Substitutions in a nanobody designed against the small subunit of nitrite reductase

The target was the small subunit of NADH-dependent nitrite reductase, possibly just one domain of it. The site lay across strands near its N terminus and extended to a short helix near its C terminus. All structures and binding changes described here were computed, not measured.

The target sequence was: MENNWIAIGHIDDIPLRGARCVKTPQGKIAVFRTAENEVFAIEDHCPHKGGPLSQGIVHGKAVTCPLHNWVISLESGKALGADEGAVATIDIRNEAGALSIRLTHQMMAAAE

The starting nanobody, of 121 residues, was: QVQLVESGGGLVQAGGSLRLSCAASGFTFSVWRMEWYRQAPGKEREGVADISPDGHGTRYADSVKGRFTISRDNAKNTVYLQMNSLKPEDTAVYYCNVNIVNGDWELNDYWGQGTQVTVSA

Co-folded model of the target and the binder:
């Protein structure tokens, strides 16, 4: 499954210290933009009860889940502190503001 | 409006060749990876080949490697499947496919109507 890079849009479409979701048949992917214009893509589904990470508070390279304040690393998808949860990370690249994510065939398939 | 139209199917004897075409419209063709799938009666749809946006990255199912070649012409918005050394087990409806993220950041899956390929013994 090489070369599954899918163009999604432009970094200007994402609010600073915020996120925008890619809606897929298999769920939402939250694409975050840090204050330093770094981008990270993770599943929009907090390990604890599925809270929407895209609505969380972005601080540095982490996001705080709005439901129960779990802090998730945007780089690794892992919960920080005492919690043991993780979310899947999605490879993302930024080429002069043009954003692409790397999806597996399963993530692109339409559900019946 | 995204549209994919396959053509070039037909009846051919085993060992023969066919070239399928998929004409694409309604999107920026050169940005997106294109795929060919096939479905034989009573079987699940399976991937046959895919090609990167620039045309240089290709992948093939093991059952067709060395016999089929995927290519694209970004100036004509067309993807091709050259099928050589055809076997009866290649009999199927062949589909063109693209996955596109639209301006609302929604991933959508688009399919053509398919073209029938029948390989007789």
């Amino acid at each position: 499954m090489e070369n599954n890079w899918i163009a999604i849009g432009h970094i200007d479409d994402i609010p600073l210290r915020g996120a925008r979701c890619v809606k897929t048949p298999q769920g939402k992917i939250a694409v975050f933009r840090t204050a330093e214009n770094e981008v990270f893509a993770i599943e929009d589904h907090c390990p604890h009860k599925g809270g929407p990470l895209s609505q969380g508070i972005v601080h540095g390279k982490a996001v705080t889940c709005p439901l129960h304040n779990w802090v998730i690393s945007l780089e690794s998808g892992k919960a920080l502190g005492a919690d043991e949860g993780a979310v899947a990370t999605i490879d993302i690249r930024n080429e002069a503001g043009a954003l692409s994510i790397r999806l597996t065939h399963q993530m692109m398939a339409a559900a019946e | 409006q995204v549209q994919l139209v396959e053509s070039g199917g037909g009846l051919v004897q085993a060992g023969g060749s066919l070239r399928l075409s998929c004409a694409a419209s309604g999107f920026t063709f050169s940005v997106w990876r294109m795929e060919w799938y096939r479905q034989a009666p009573g079987k699940e749809r399976e991937g046959v080949a895919d090609i990167s946006p620039d045309g240089h990255g290709t992948r093939y199912a093991d059952s067709v490697k060395g016999r089929f070649t995927i290519s694209r012409d970004n100036a004509k918005n067309t993807v091709y499947l050259q099928m050589n050394s055809l076997k009866p087990e290649d009999t199927a409806v062949y589909y063109c496919n693209v996955n596109i993220v639209n301006g609302d950041w929604e991933l959508n899956d688009y399919w053509g109507q398919g073209t029938q390929v029948t390989v007789s013994a």

Residues are numbered sequentially along each chain, without an antibody scheme. At the start, the nanobody's CDR3 lay along the target's strand from Arg20 to Lys23, while CDR1 and CDR2 met the target's N-terminal residues. Each variant was built on the running best, initially this design, and compared with it.

The G103E mutant was predicted to bind more avidly than the starting design. In CDR3, Gly103 had only grazed the target's Arg20, whereas Glu103 made a backbone hydrogen bond to it. Replacing glycine may have steadied the loop, and a negative charge may suit the neighbourhood of an arginine, although no salt bridge appeared. G103E was carried forward.

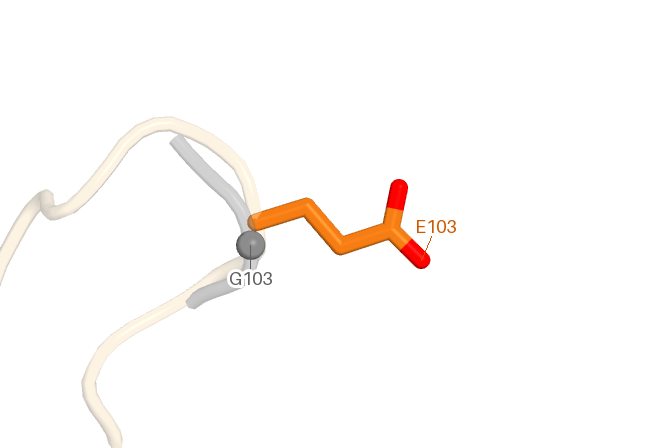
G103E, with no target residue near enough to draw; in the close-ups, old side chains are gray, new ones orange and target residues blue. Here and below, any dashes link polar atoms that lie close in one sampled model; a bond that most other predictions lack is treated as absent in the text.

W105R gave a far looser predicted binder than the running best. The nanobody's Trp105, in CDR3, had packed against the target's Ile8, Gly9, Asp13, Ile14, Arg20, Cys21, Val22 and Val31, hydrogen-bonded to the Ile8 backbone, and paired main chain to main chain with Lys23. With arginine, the model could not place the nanobody reliably. A flexible, charged side chain was probably a poor replacement for a broad ring in this largely nonpolar pocket.

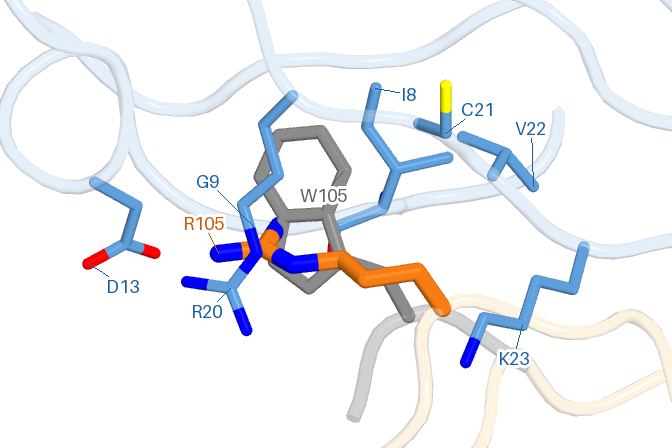
W105R, laid onto the earlier design's pose, with the target's Ile8, Gly9, Asp13 and Arg20 to Lys23.

N99Q/V101F seemed to hurt predicted binding severely. In CDR3, Asn99 had rested on the target's Met108 and Val101 on its Ile8, but the variant had no dependable binding mode. Both substitutions added bulk, so crowding was plausible, though the effect could not be assigned to either alone.

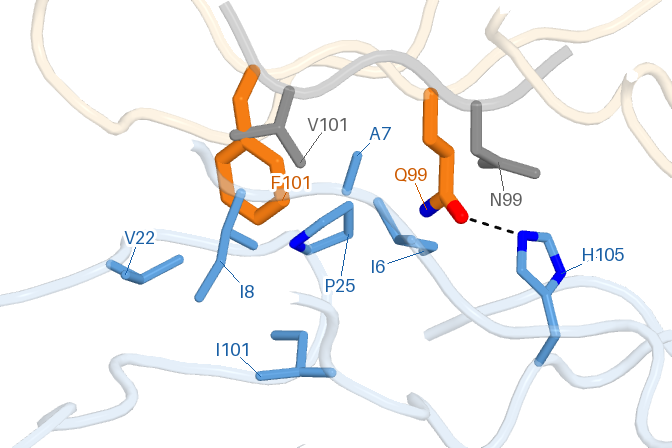
N99Q/V101F, with target residues including Ile6, Ala7, Ile8, Val22 and Pro25.

When N99I/D109T was introduced, the modelled complex became tighter. Ile99 kept the contact that asparagine had made with the target's Met108 and added one with Ile6, as suits a nonpolar side chain between two hydrophobic partners. Thr109, also in CDR3, hydrogen-bonded to the Met108 backbone, which aspartate had only brushed. Elsewhere in the nanobody, Trp32 reached the target's Ile6, Glu35 and Tyr37 bonded to the backbone of its Met1, and Leu107 lost touch with Met108. The gain belonged to the pair, and both substitutions were kept.

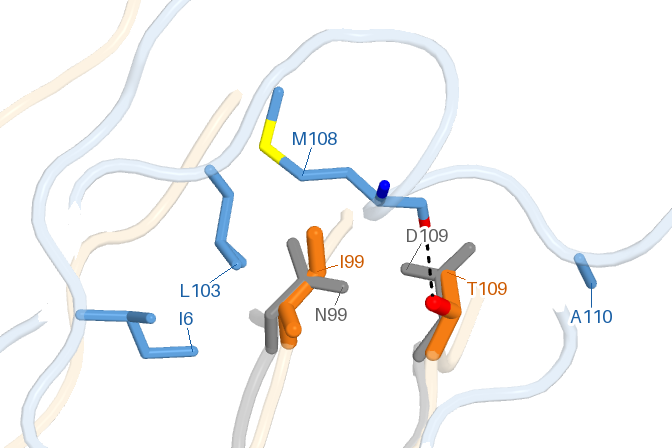
N99I/D109T, with the target's Ile6, Leu103, Met108 and Ala110.

By the model's reckoning, W105Y was a much weaker binder than the running best, with no trustworthy placement on the target. Tyrosine is aromatic and can donate a hydrogen bond, but its single ring presumably could not both fill the tryptophan's pocket and reach the target's Ile8 backbone in the same way.

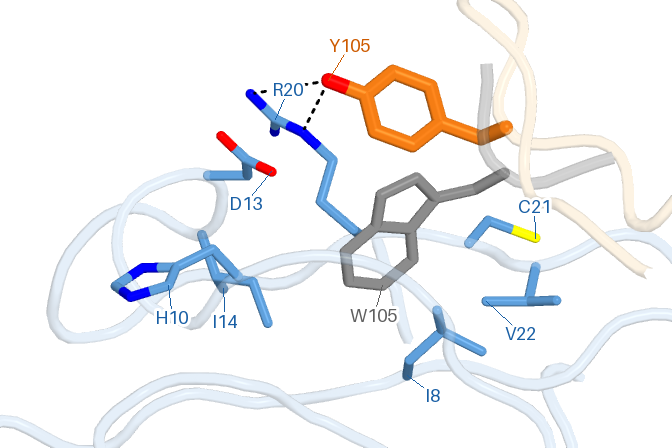
W105Y, with the target's Ile8, His10, Asp13, Ile14 and Arg20 to Val22.

The E106Q/L107Q mutant was expected to bind far less avidly than the running best. In CDR3, Glu106 had lain against the target's Lys23, while Leu107 paired with the Lys23 backbone and packed on Thr24 and Leu103. No convincing complex emerged with the glutamines. Losing a negative charge beside a lysine, making a hydrophobic contact polar, or both could have been responsible.

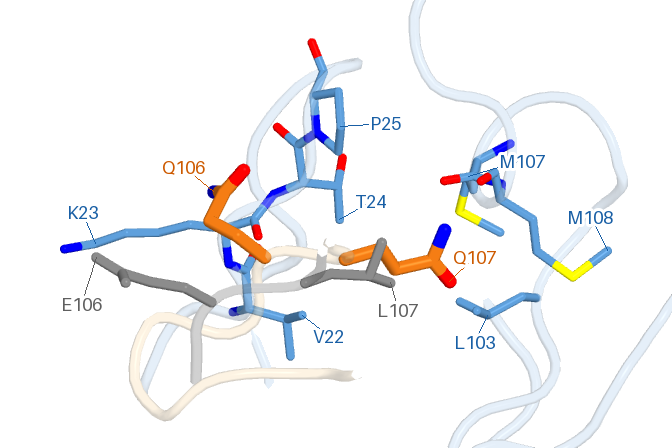
E106Q/L107Q, laid onto the earlier design's pose, with the target's Val22 to Pro25, Leu103, Met107 and Met108.

With W105F, the predicted result was a much looser binder, and its position on the target was uncertain. Phenylalanine offers a nonpolar ring, but it is smaller than indole and has no side-chain donor for the target's Ile8 backbone. Aromatic character alone was apparently insufficient.

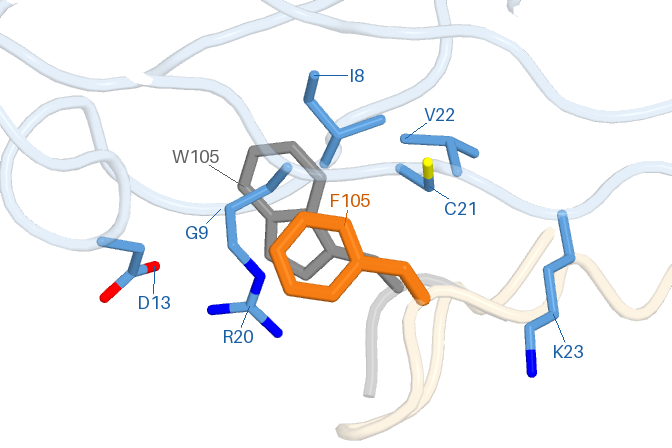
W105F, with the target's Ile8, Gly9, Asp13 and Arg20 to Lys23.

V101L appeared very damaging to modelled binding. The nanobody's Val101 had been sitting against the target's Ile6 and Ile8, and with leucine the model settled on no firm arrangement. Leucine is also hydrophobic but is longer and branches farther from the backbone, which suggested a constraint on size or shape. This could also have sufficed to explain N99Q/V101F.

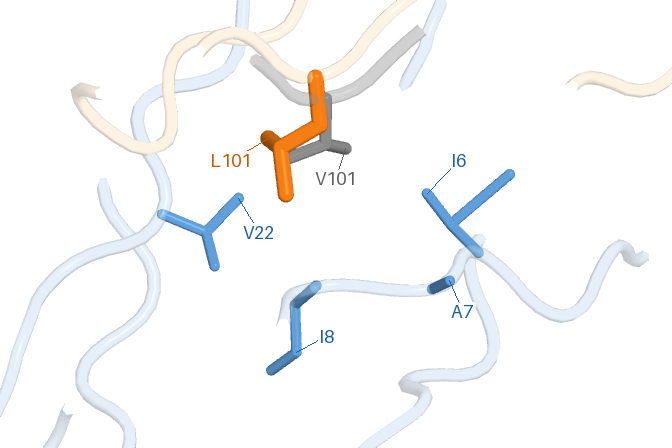
V101L, with the target's Ile6, Ala7, Ile8 and Val22.

When T109S was introduced, the predicted strength of the complex was about the same. Thr109 had hydrogen-bonded to the target's Met108 backbone, whereas serine made no lasting contact, and the bonds from the nanobody's Glu35 and Tyr37 to the target's Met1 also disappeared. These interactions therefore seemed to contribute little. Thr109 stayed.

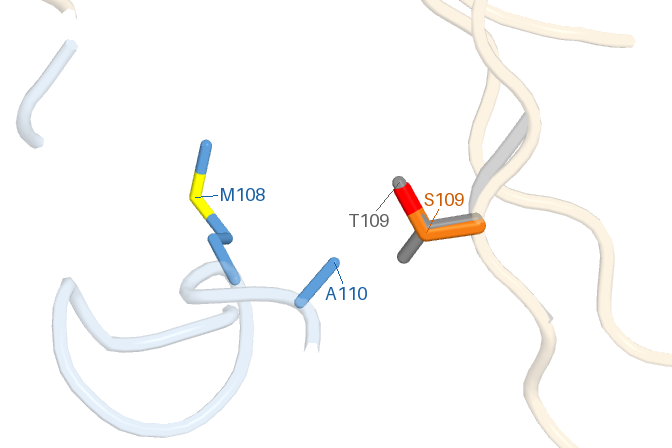
T109S, with the target's Met108 and Ala110.

The model rated D50N/I99T about as good a binder as the running best. In CDR2, Asp50 had packed on the target's Met1, while Asn50 hydrogen-bonded to its Asn3. The smaller, more polar Thr99 held on to the target's Ile6 but gave up Met108. The nanobody's Glu35 and Tyr37 lost their bonds to Met1, and Glu35 its bond to the target's Asn4. The substitutions might each have been neutral or might have cancelled, and the pair was not adopted.

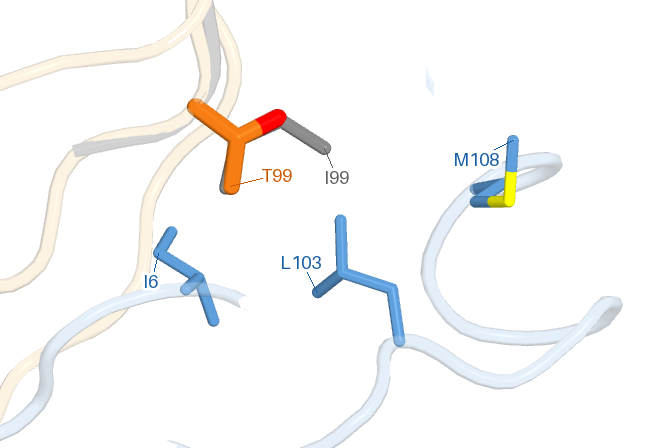
I99T from the D50N/I99T variant, with the target's Ile6, Leu103 and Met108.

The I100L mutant was predicted to bind less avidly than the running best. Ile100 in CDR3 had made only a glancing contact with the target's Ile6, and leucine made no steady one. The nanobody's Arg59 lost a hydrogen bond to the target's Glu2 backbone, and the bonds from Glu35 and Tyr37 to Met1 went too, though T109S had shed those without penalty. The contacts did not clearly explain the result; isoleucine's beta branching may have helped hold the loop's shape.

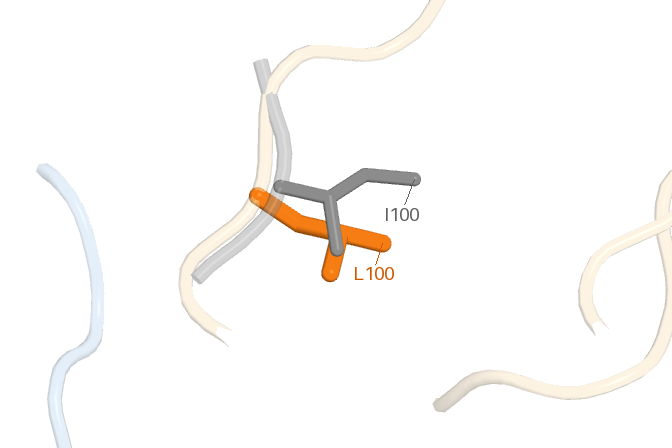
I100L, with no target residue near enough to draw.

D50N on its own produced a tighter predicted binder than the running best. Asn50 exchanged the aspartate's packing on the target's Met1 for a faint contact with its Asn4. The nanobody's Arg33 gained a hydrogen bond to Asn4 and packing on the target's Leu103, and Tyr37 switched from the backbone of Met1 to that of Met108, while Glu35 lost its bonds to Met1 and Asn4. The benefit looked indirect, perhaps because removing a negative charge freed Arg33 to engage the target. It also implied that I99T had cancelled a gain in the earlier pair. D50N was carried forward.

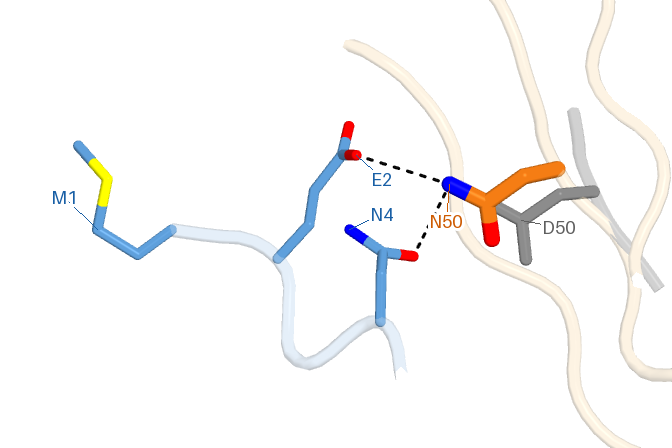
D50N, with the target's Met1, Glu2 and Asn4.

W105L seemed to hurt computed binding greatly, leaving no well-defined complex. Leucine kept the hydrophobic character but lacked the indole's flat surface and its NH, so it probably left much of the target's pocket between Ile8, Val22 and Val31 unfilled.

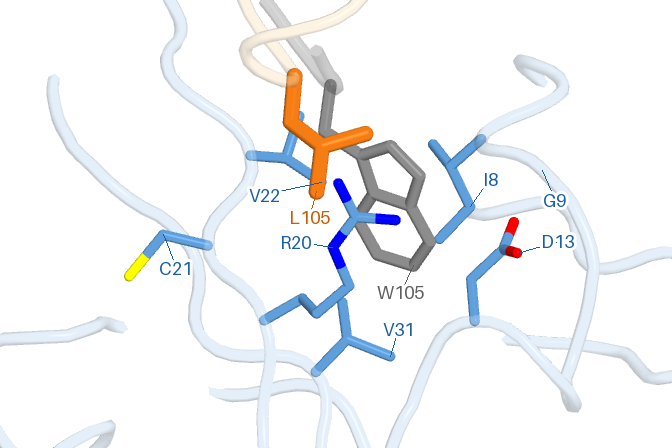
W105L, with the target's Ile8, Gly9, Asp13, Arg20 to Val22 and Val31.

When N50Q/V101M was introduced, the modelled complex was far weaker and its geometry unreliable. Asn50 had scarcely met the target's Asn4, whereas Val101 had packed on its Ile6 and Ile8. Given V101L, the long methionine was the likelier cause, but the glutamine's effect was not isolated.

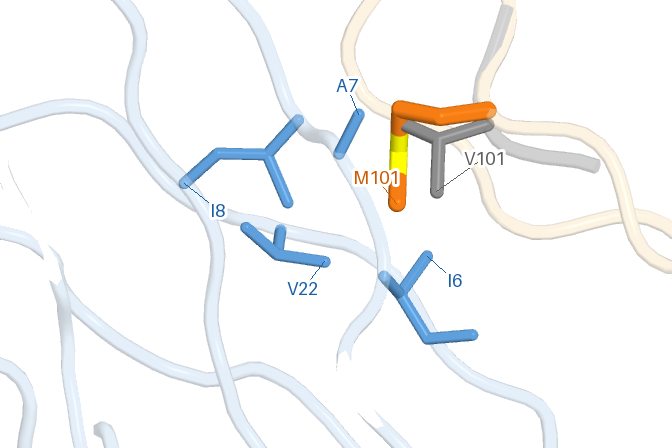
V101M from the N50Q/V101M variant, with the target's Ile6, Ala7, Ile8 and Val22.

By the model's estimate, W105E was a far weaker binder than the running best and could not be positioned with confidence. Glutamate removed the ring and would have put a carboxylate among nonpolar groups, near the target's Asp13. Since uncharged replacements had also fared badly, loss of the indole was probably explanation enough.

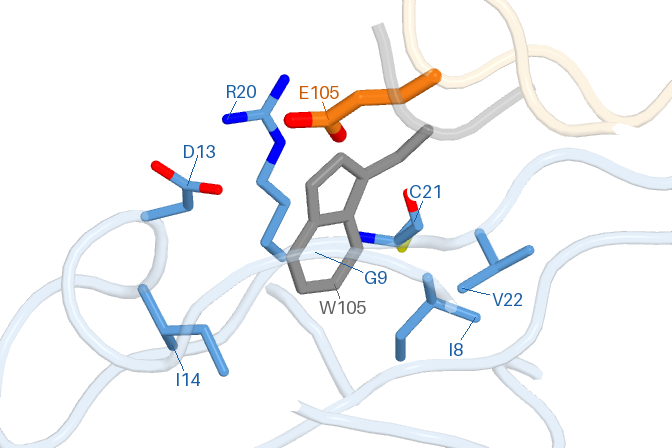
W105E, laid onto the earlier design's pose, with the target's Ile8, Gly9, Asp13, Ile14 and Arg20 to Val22.

The E106D mutant was expected to bind much as the running best did. Where Glu106 had packed against the target's Lys23, Asp106 formed a salt bridge with it, and the nanobody's Leu107 gained contact with the target's Val22. Salt bridges at a protein surface often barely repay the cost of shedding water, which may be why no advantage followed. Glu106 was retained.

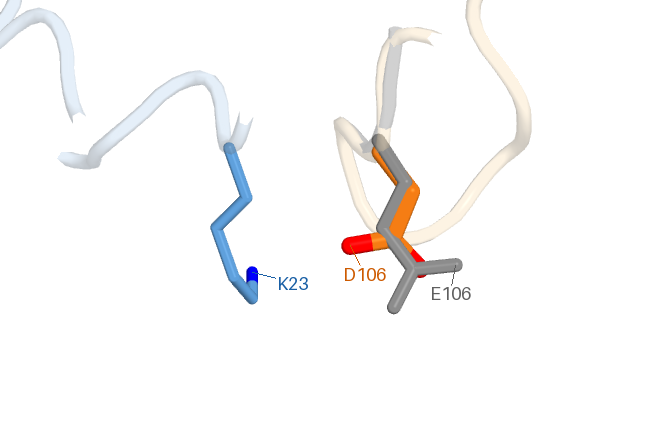
E106D, with the target's Lys23.

E103D yielded about as tight a predicted binder as the running best. By this stage the nanobody's Glu103 only skimmed the target's Arg20, and aspartate did likewise. The earlier gain over glycine thus seemed to reflect charge or loop stiffness more than a precise contact. Glu103 remained.

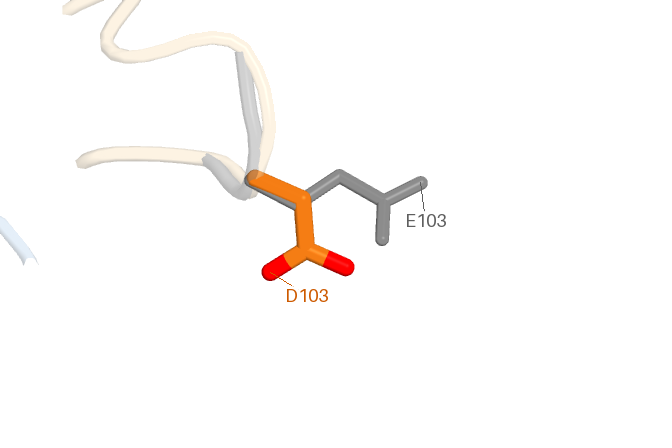
E103D, with no target residue near enough to draw.

V101K appeared to weaken predicted binding drastically, and no credible docking was found. Lysine brought length and a charge to the spot where valine had met the target's Ile6 and Ile8. Like the other replacements here, it was larger than valine and lacked its beta branch, consistent with a snug fit.

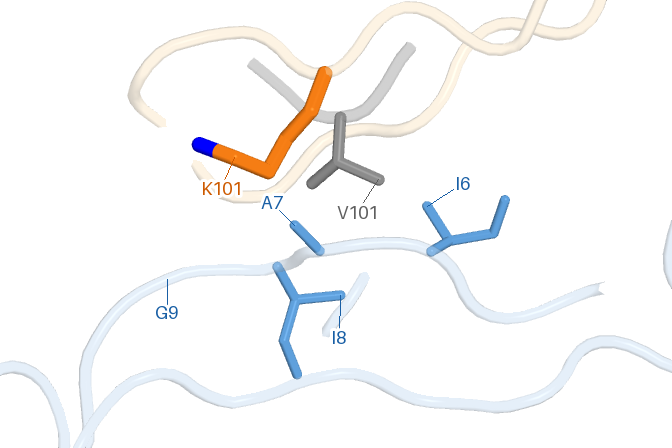
V101K, with the target's Ile6, Ala7, Ile8 and Gly9.

The best design overall was D50N/N99I/G103E/D109T. It was predicted to bind far better than the starting nanobody, although the model was only moderately confident of its interface.

Its sequence was: QVQLVESGGGLVQAGGSLRLSCAASGFTFSVWRMEWYRQAPGKEREGVANISPDGHGTRYADSVKGRFTISRDNAKNTVYLQMNSLKPEDTAVYYCNVIIVNEDWELNTYWGQGTQVTVSA

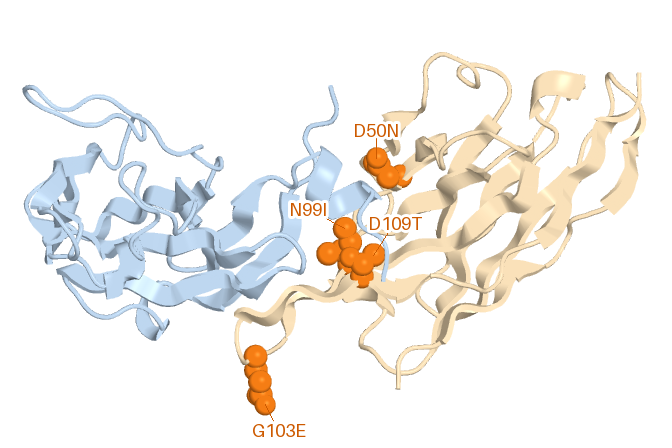
The final complex, with the target pale blue, the nanobody pale orange and the side chains that differ from the start as orange spheres.

The predictions favored an interface carried mainly by CDR3. They called for tryptophan at nanobody position 105, filling the pocket around the target's Ile8, Ile14, Val22 and Val31 and bonding to the Ile8 backbone. At 101 they favored the compact valine against the target's Ile6 and Ile8, at 99 a hydrophobic isoleucine spanning its Ile6, Leu103 and Met108, and at 100 isoleucine over leucine. The nanobody's Trp105 and Leu107 both paired with the target's Lys23 backbone, and an acid at 106 with leucine at 107 was preferred to two glutamines.

Around that core, the model accepted either acid at nanobody position 103 and threonine or serine at 109. It preferred neutral asparagine to aspartate at 50, with Arg33 engaging the target's Asn4 and Leu103. The predictions argued against replacing Trp105, even with another aromatic, against enlarging Val101, and against counting on hydrogen bonds to the target's Met1, which came and went without tracking predicted binding.